User: The target is a blue (type 1) copper domain-containing protein from Nitrososphaerota.

Target sequence: MPTKVSRPGCDETDTCYIPSTITVAKGEPVVWVNEDVAFHSVTSGIYDSPTGLFDSGHMDPYQSFSFTFDESGNYDYYCTLHPWMKGQVIVE

Starting nanobody, numbered sequentially along the chain: QVQLVESGGGSVQAGGSLRLSCAASGRLSSNSIEAWFRQAPGKERENVAVIVSINGSTYYAESVKGRFTISRDNAKNTVYLQMNSLKPEDTAVYYCAAERPTRFKAVGADSYDYWGQGTQVTVSS

This is the structural model for those sequences.
Amino acid sequence: MPTKVSRPGCDETDTCYIPSTITVAKGEPVVWVNEDVAFHSVTSGIYDSPTGLFDSGHMDPYQSFSFTFDESGNYDYYCTLHPWMKGQVIVE
Amino acid sequence: QVQLVESGGGSVQAGGSLRLSCAASGRLSSNSIEAWFRQAPGKERENVAVIVSINGSTYYAESVKGRFTISRDNAKNTVYLQMNSLKPEDTAVYYCAAERPTRFKAVGADSYDYWGQGTQVTVSS
């Protein structure tokens, strides 16, 4: 359960974002929900190199964010608050 | 164990409306995420609408924005999909789905553990 993903070490078990990789079709919404007690973000890119494609900003506990992809590809994202938190969306 | 049962499907002329219902038997968490998916013959299943129960937010596929509305009646433990301005390309089997009570930070098709059996929607031109 991701209620404690703000702690270092979740990247070793691939539990920072659950699931850490999702596959969707173009035009389908991807929804993130923050179930942790800490603030998080979903920011496209890799740590220190955001792409600008999407950025939830800081999400309070139980806030949600959605983005819909127009082009096929692999899209990395991370948390601006917790650099070890990484995920990927595969768009087909 | 939660069972989801869809109803409200049928045949309608293009431009018409239908309302689908998805009743849950058993207890879904107040934190549940519910969705409608559809699958047309020869196509992959696609997510058309999502509702996040804890905050009431709704999200839609681009193909249905402005035409479909997802809503939830918590007292009846039922999720609805109001489908307006229907087009022949909306013809599909529609499935409702719900995720497990334990929430994920990212929710896609693989996150949903409970699925209904589907209800056919046919839109004729």
């Amino acid at each position: 359960m991701p209620t404690k993903v703000s702690r270092p070490g979740c990247d070793e078990t691939d539990t920072c974002y659950i699931p850490s990789t999702i596959t969707v079709a173009k035009g389908e919404p991807v929804v993130w929900v923050n179930e942790d007690v800490a603030f998080h973000s979903v920011t496209s890119g890799i740590y220190d190199s955001p792409t600008g494609l999407f950025d939830s900003g800081h999400m309070d506990p139980y806030q949600s964010f959605s983005f819909t992809f127009d082009e096929s590809g692999n899209y990395d994202y991370y948390c601006t608050l917790h650099p070890w938190m990484k995920g990927q969306v595969i768009v087909e | 164990q939660v069972q989801l049962v869809e109803s409200g499907g049928g045949s309608v002329q293009a431009g018409g409306s239908l309302r689908l219902s998805c009743a849950a038997s058993g207890r879904l968490s107040s934190n549940s995420i519910e969705a409608w998916f559809r699958q047309a013959p020869g196509k992959e299943r696609e997510n058309v609408a999502v509702i996040v129960s804890i905050n009431g937010s709704t999200y839609y596929a681009e193909s249905v924005k402005g035409r479909f509305t997802i809503s939830r009646d918590n007292a009846k433990n039922t999720v609805y999909l109001q489908m307006n301005s229907l087009k022949p390309e909306d013809t599909a089997v529609y499935y409702c789905a719900a995720e497990r009570p334990t929430r994920f930070k990212a929710v896609g098709a693989d996150s949903y553990d409970y699925w209904g059996q589907g209800t056919q929607v046919t839109v004729s031109s």

Model: All structures and outcomes here are computed predictions, and none is confirmed by experiment.

User: What does A106V in the nanobody's CDR3 do?

Model: Predicted binding is reduced. Neither the starting design nor this candidate docks convincingly, so no contacts explain the difference. The start remains the baseline.

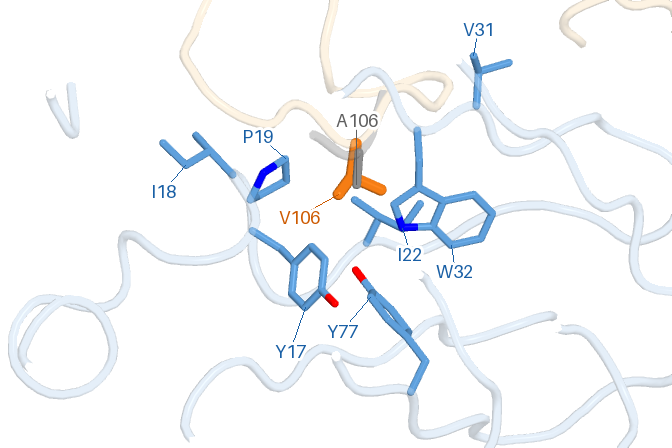
A106V near target Tyr17, Ile18 and Trp32, with the old side chain gray, the new one orange and target residues blue. Only one of the repeated predictions is pictured each time, with dashes for its possible hydrogen bonds; the text follows the consensus of the predictions, so the two can differ.

User: And A106V together with A109S, also in CDR3?

Model: This is a poorer predicted binder too. Adding a hydroxyl at 109 leaves the placement uncertain, and both mutations are dropped.

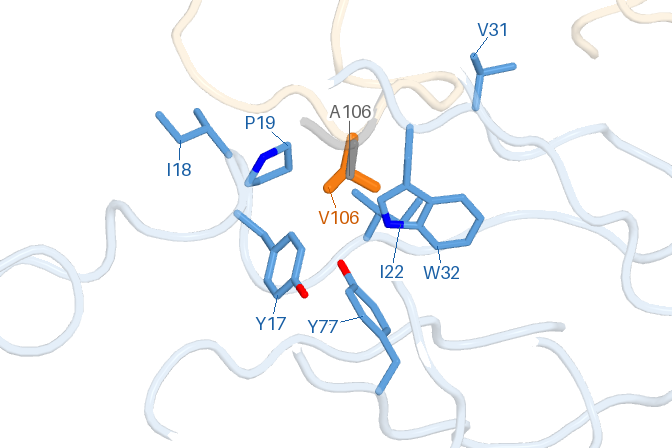
A106V with target Ile18, Ile22 and Trp32.

User: What about pairing A109S with K105R?

Model: Predicted affinity decreases. Arginine keeps the positive charge at this CDR3 position, but without a dependable pose I cannot assign a cause.

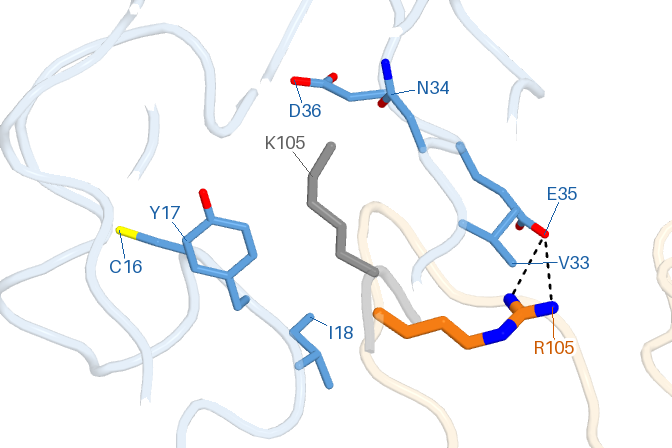
K105R with target Ile18, Val33 and Glu35.

User: How do Y59S in CDR2 and F104S in CDR3 fare?

Model: They give a predicted loss. Two aromatic rings give way to small polar groups, and the binding mode stays unresolved. The baseline is still the starting design.

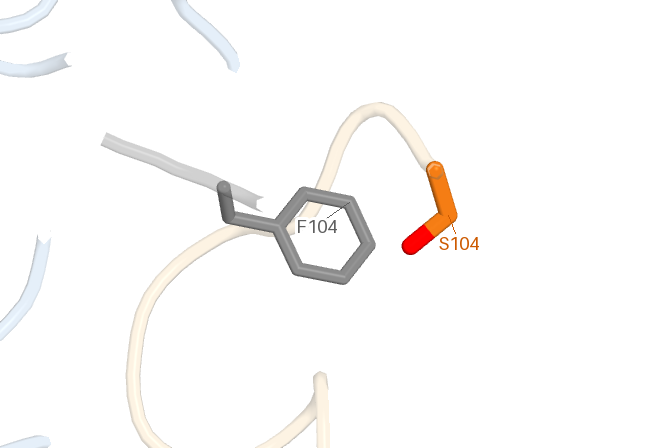
F104S, with the old binder laid onto the new pose and no target residue near enough to draw.

User: What happens with I54R in CDR2 and V107I in CDR3?

Model: Predicted affinity increases greatly, and a well-defined pose appears. Binder Arg54 forms a salt bridge with target Glu35 and rests against target Tyr62. Binder Ile107 touches target Val31 and shares a backbone hydrogen bond with it. The charge pair plausibly anchors the nanobody, although this candidate cannot separate the two mutations. It becomes the baseline.

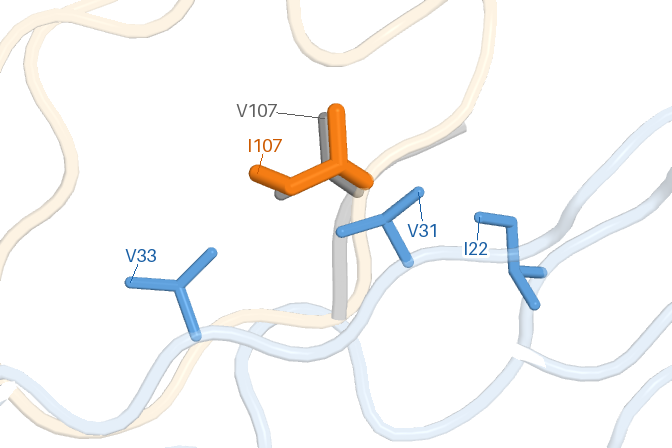
V107I with target Ile22, Val31 and Val33.

User: What do V50Y in CDR2 and F104I do to that?

Model: The result is a large predicted loss, and the pose becomes unreliable. In the baseline, binder Val50 touches target Val31, while binder Phe104 nestles among target Tyr17, Trp32, Asn34, His40, Val42 and Met59. Isoleucine may fill that pocket poorly, or tyrosine may crowd Val31. Neither is kept.

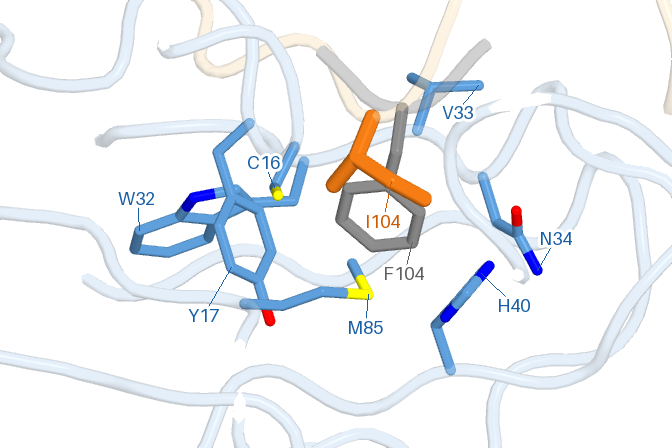
F104I with target Tyr17, Trp32 and His40.

User: How about R103G in CDR3, with I107V restoring the original valine?

Model: Predicted binding is improved, making this the baseline. Glycine keeps arginine's backbone hydrogen bonds to target Glu35 and Asp36, and valine keeps isoleucine's contacts with target Val31. Binder Asn31 in CDR1 now touches Glu35 as well. The larger side chains seem dispensable, and glycine may let the loop settle more easily, but either mutation could be responsible.

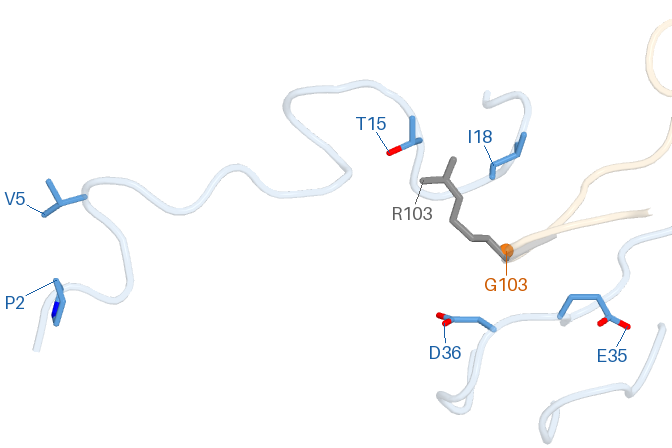
R103G with target Ile18, Glu35 and Asp36.

User: What if Y59R is combined with G108R in CDR3?

Model: Predicted affinity decreases sharply, and the docking is no longer trustworthy. Binder Tyr59 lies across target Val31, Ser64 and Ser66 in the baseline, hydrogen bonding to Ser64, whereas binder Gly108 has no lasting contact. Losing the ring could be costly, as could forcing a long side chain into a glycine position.

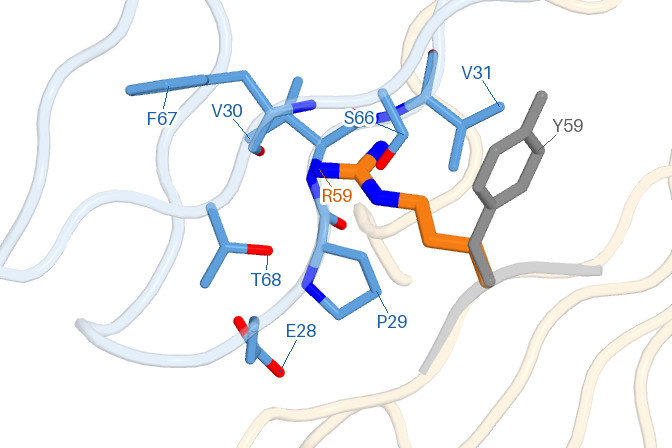
Y59R, with the variant laid onto the earlier design's pose, near target Val31, Ser66 and Thr68.

User: What does A106V do on the current baseline?

Model: Here it yields a better predicted binder. Alanine offers only a backbone hydrogen bond to target Ile18. Valine keeps it and adds contact with target Tyr17, Ile18, Ile22 and Trp32, though binder Lys105 stops touching Ile18. Filling this hydrophobic hollow probably helps only once the loop is docked, which would explain why the starting design does not benefit. Val106 joins the baseline.

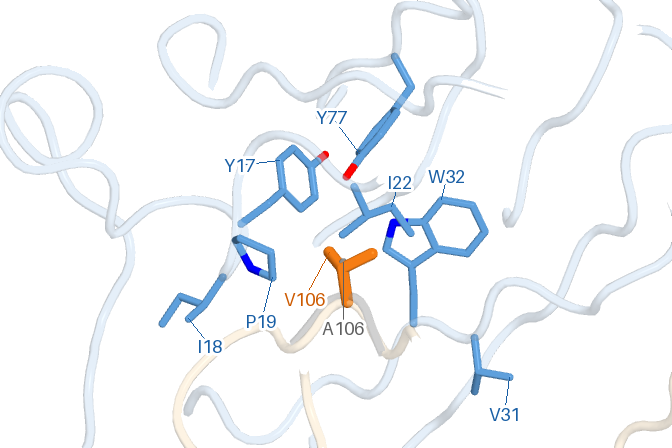
A106V with target Tyr17, Ile18, Ile22 and Trp32.

User: And Y59H?

Model: Predicted binding is greatly reduced. Histidine still touches target Val31 and Ser66, but leaves Ser64 and hydrogen bonds to Ser66 instead. Binder Ser57 picks up a bond to Ser64, apparently without compensating. The smaller, more polar ring probably covers this strand surface less well, so tyrosine stays.

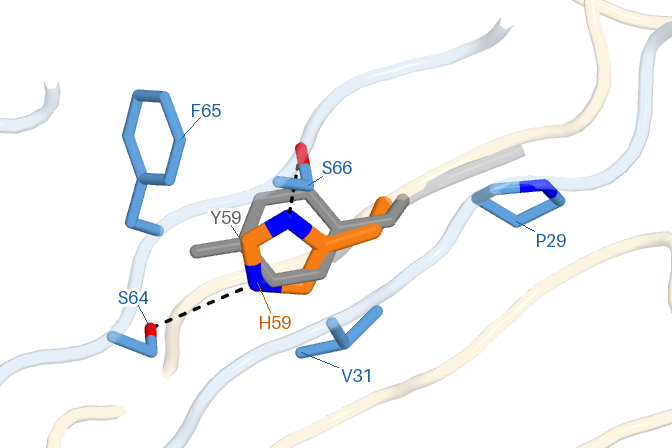
Y59H with target Val31, Ser64 and Ser66.

User: What comes of P101M and A109S, both in CDR3?

Model: They make a much poorer predicted binder. Methionine keeps proline's contact with target Glu35 and also reaches target Val33, while binder Ile33 shifts from Val33 to target Val31. Binder Ser109 hydrogen bonds to target Glu28, where alanine has no stable partner. However, framework Asn47 and Glu62 lose their bonds to target Glu28 and Gly27. The new contacts may come at the expense of the overall fit.

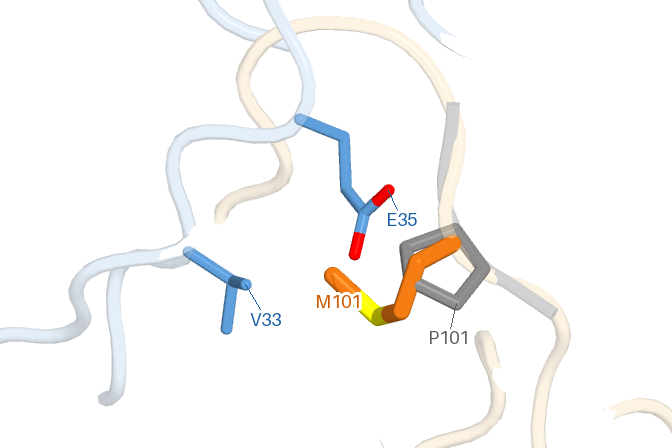
P101M with target Val33 and Glu35.

User: What about P101M alone?

Model: It causes a large predicted loss by itself. Methionine again reaches target Val33 and binder Ile33 again shifts away, while binder Asn31 loses target Glu35 and binder Val107 no longer nestles against target Val31. I infer that proline's compact, rigid ring helps hold the neighboring loops in place. The baseline keeps it.

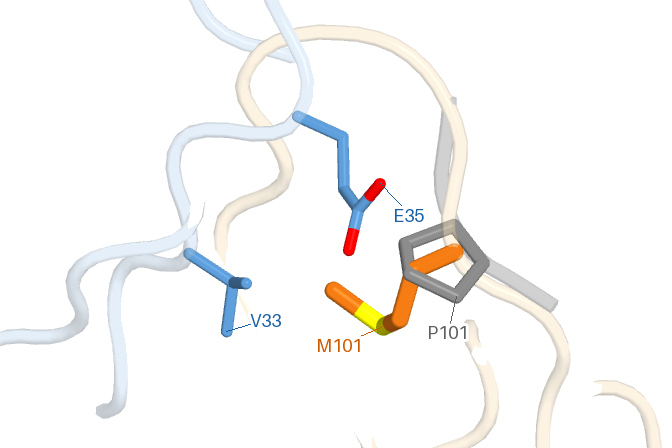
P101M beside target Val33 and Glu35.

User: How do V106T and V107I compare with the baseline?

Model: Predicted affinity decreases. Binder Thr106 keeps the backbone bond to target Ile18 and adds hydrogen bonds to target Trp32, Tyr77 and the Pro19 backbone, but gives up valine's packing against Tyr17 and Ile18. Binder Ile107 makes the same contacts as valine. Burying a hydroxyl in a largely hydrophobic hollow may cost more than those bonds repay, though the isoleucine could contribute.

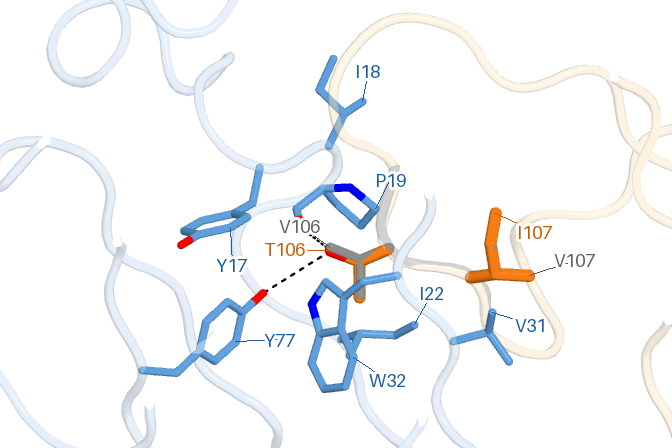
V106T and V107I with target Ile18, Pro19, Val31, Trp32 and Tyr77.

User: And P101M with K105R?

Model: Predicted binding is essentially unchanged, so the baseline stands. Methionine again reaches target Val33, and binder Asn31 and Ile33 lose their usual partners. Binder Arg105 retains lysine's backbone bond to Val33, and also touches target Ile18 and hydrogen bonds to its backbone. Since P101M alone is so costly, arginine appears to compensate, perhaps through that extra grip.

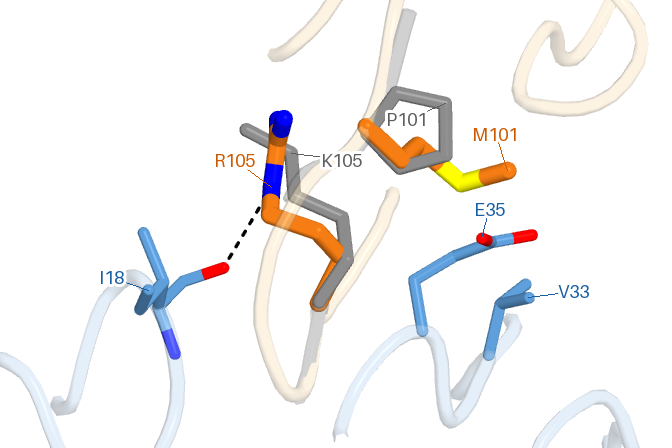
K105R and P101M with target Ile18, Val33 and Glu35.

User: What does G103R, returning to the original arginine, do?

Model: Predicted affinity decreases steeply. Glycine here has a backbone bond to target Glu35. Arginine keeps that, adds bonds to target Asp36 and Thr15, and touches target Ile18, so its own contacts do not explain the result. Framework Glu46 does come close to the like-charged target Glu28, which could hurt. The outcome suggests that glycine contributes to the earlier gain from R103G with I107V.

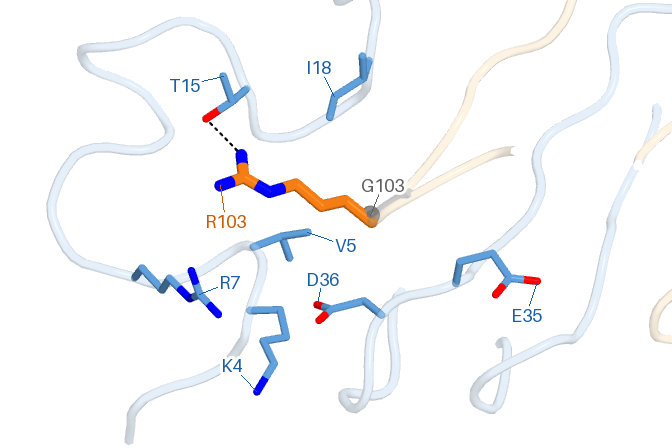
G103R with target Thr15, Ile18, Glu35 and Asp36.

User: What if P101M and G103R come together?

Model: Predicted binding is strongly reduced, and the nanobody has no reliable placement. Both baseline residues contact target Glu35, and each mutation is unfavorable alone. Replacing both proline and glycine may disrupt the shape of this stretch of CDR3.

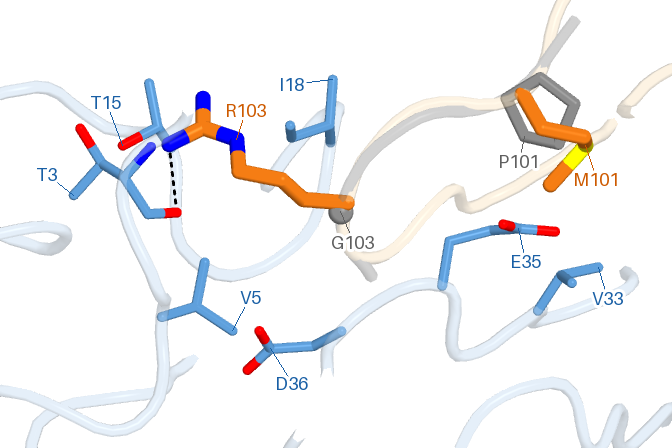
G103R and P101M with target Val33, Glu35 and Asp36.

User: How does S29D in CDR1 fare alongside P101M?

Model: This candidate is a far poorer predicted binder. Neither serine nor aspartate at 29 holds a contact with the target. Methionine again reaches target Val33, binder Asn31 and Ile33 lose their usual partners, and framework Asn47 trades its bond to target Glu28 for contact with target Pro29. The pattern resembles P101M alone, with no sign of rescue.

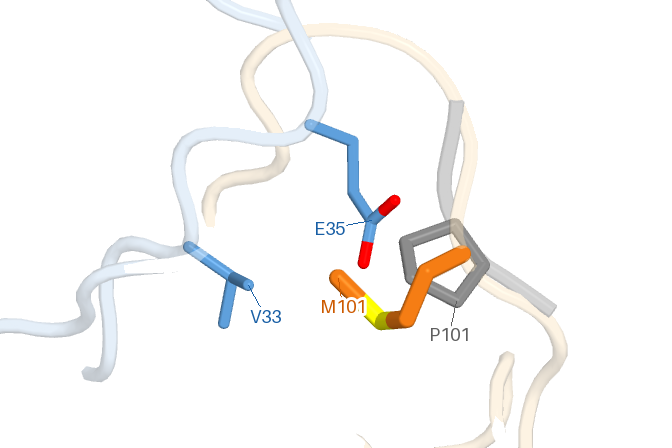
P101M next to target Val33 and Glu35.

User: What about V50A with G103N?

Model: The predicted loss is large, and no dependable pose remains. Alanine shortens the side chain that meets target Val31, while asparagine restricts the backbone where glycine bonds to target Glu35. Either could be the cause, and neither is kept.

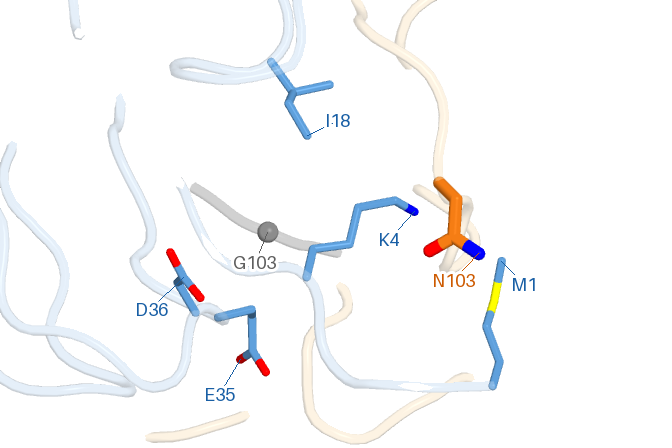
G103N, with the variant laid onto the earlier design's pose, near target Ile18, Glu35 and Asp36.

User: Which design is best overall?

Model: It is the baseline carrying I54R, R103G and A106V, a far better predicted binder than the start, with a confidently modelled interface.

Final sequence: QVQLVESGGGSVQAGGSLRLSCAASGRLSSNSIEAWFRQAPGKERENVAVIVSRNGSTYYAESVKGRFTISRDNAKNTVYLQMNSLKPEDTAVYYCAAERPTGFKVVGADSYDYWGQGTQVTVSS

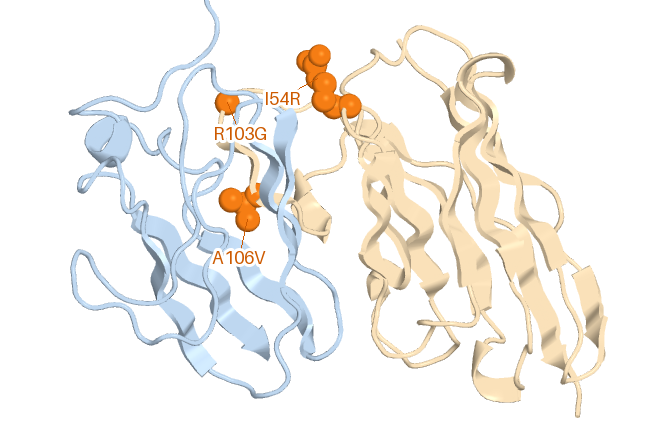
The final complex, with the target pale blue, the binder pale orange and side chains that differ from the start as orange spheres.

User: What does this target want from a binder?

Model: The predictions favor a CDR3 that pairs its backbone with the target: binder Gly103 with Glu35, Lys105 with Val33, Val107 with Val31, and Phe104 and Val106 with Ile18. They favor a small hydrophobic branch at 106, in the hollow by target Ile22 and Trp32, with proline at 101 and glycine at 103, probably for loop shape. Aromatic Phe104 occupies the pocket around target Tyr17 and His40, although it is never changed alone. Arginine at 105 looks useful, but only on evidence from the Met101 background.

In CDR2, they favor a positive Arg54 facing target Glu35, a full-sized tyrosine ring at 59 over target Val31, Ser64 and Ser66, and, less certainly, valine at 50 against Val31.

They argue against histidine at 59, arginine at 103, uncompensated methionine at 101 and probably a polar group at 106. Extra contacts alone are a poor guide, since several candidates add hydrogen bonds and still lose predicted affinity.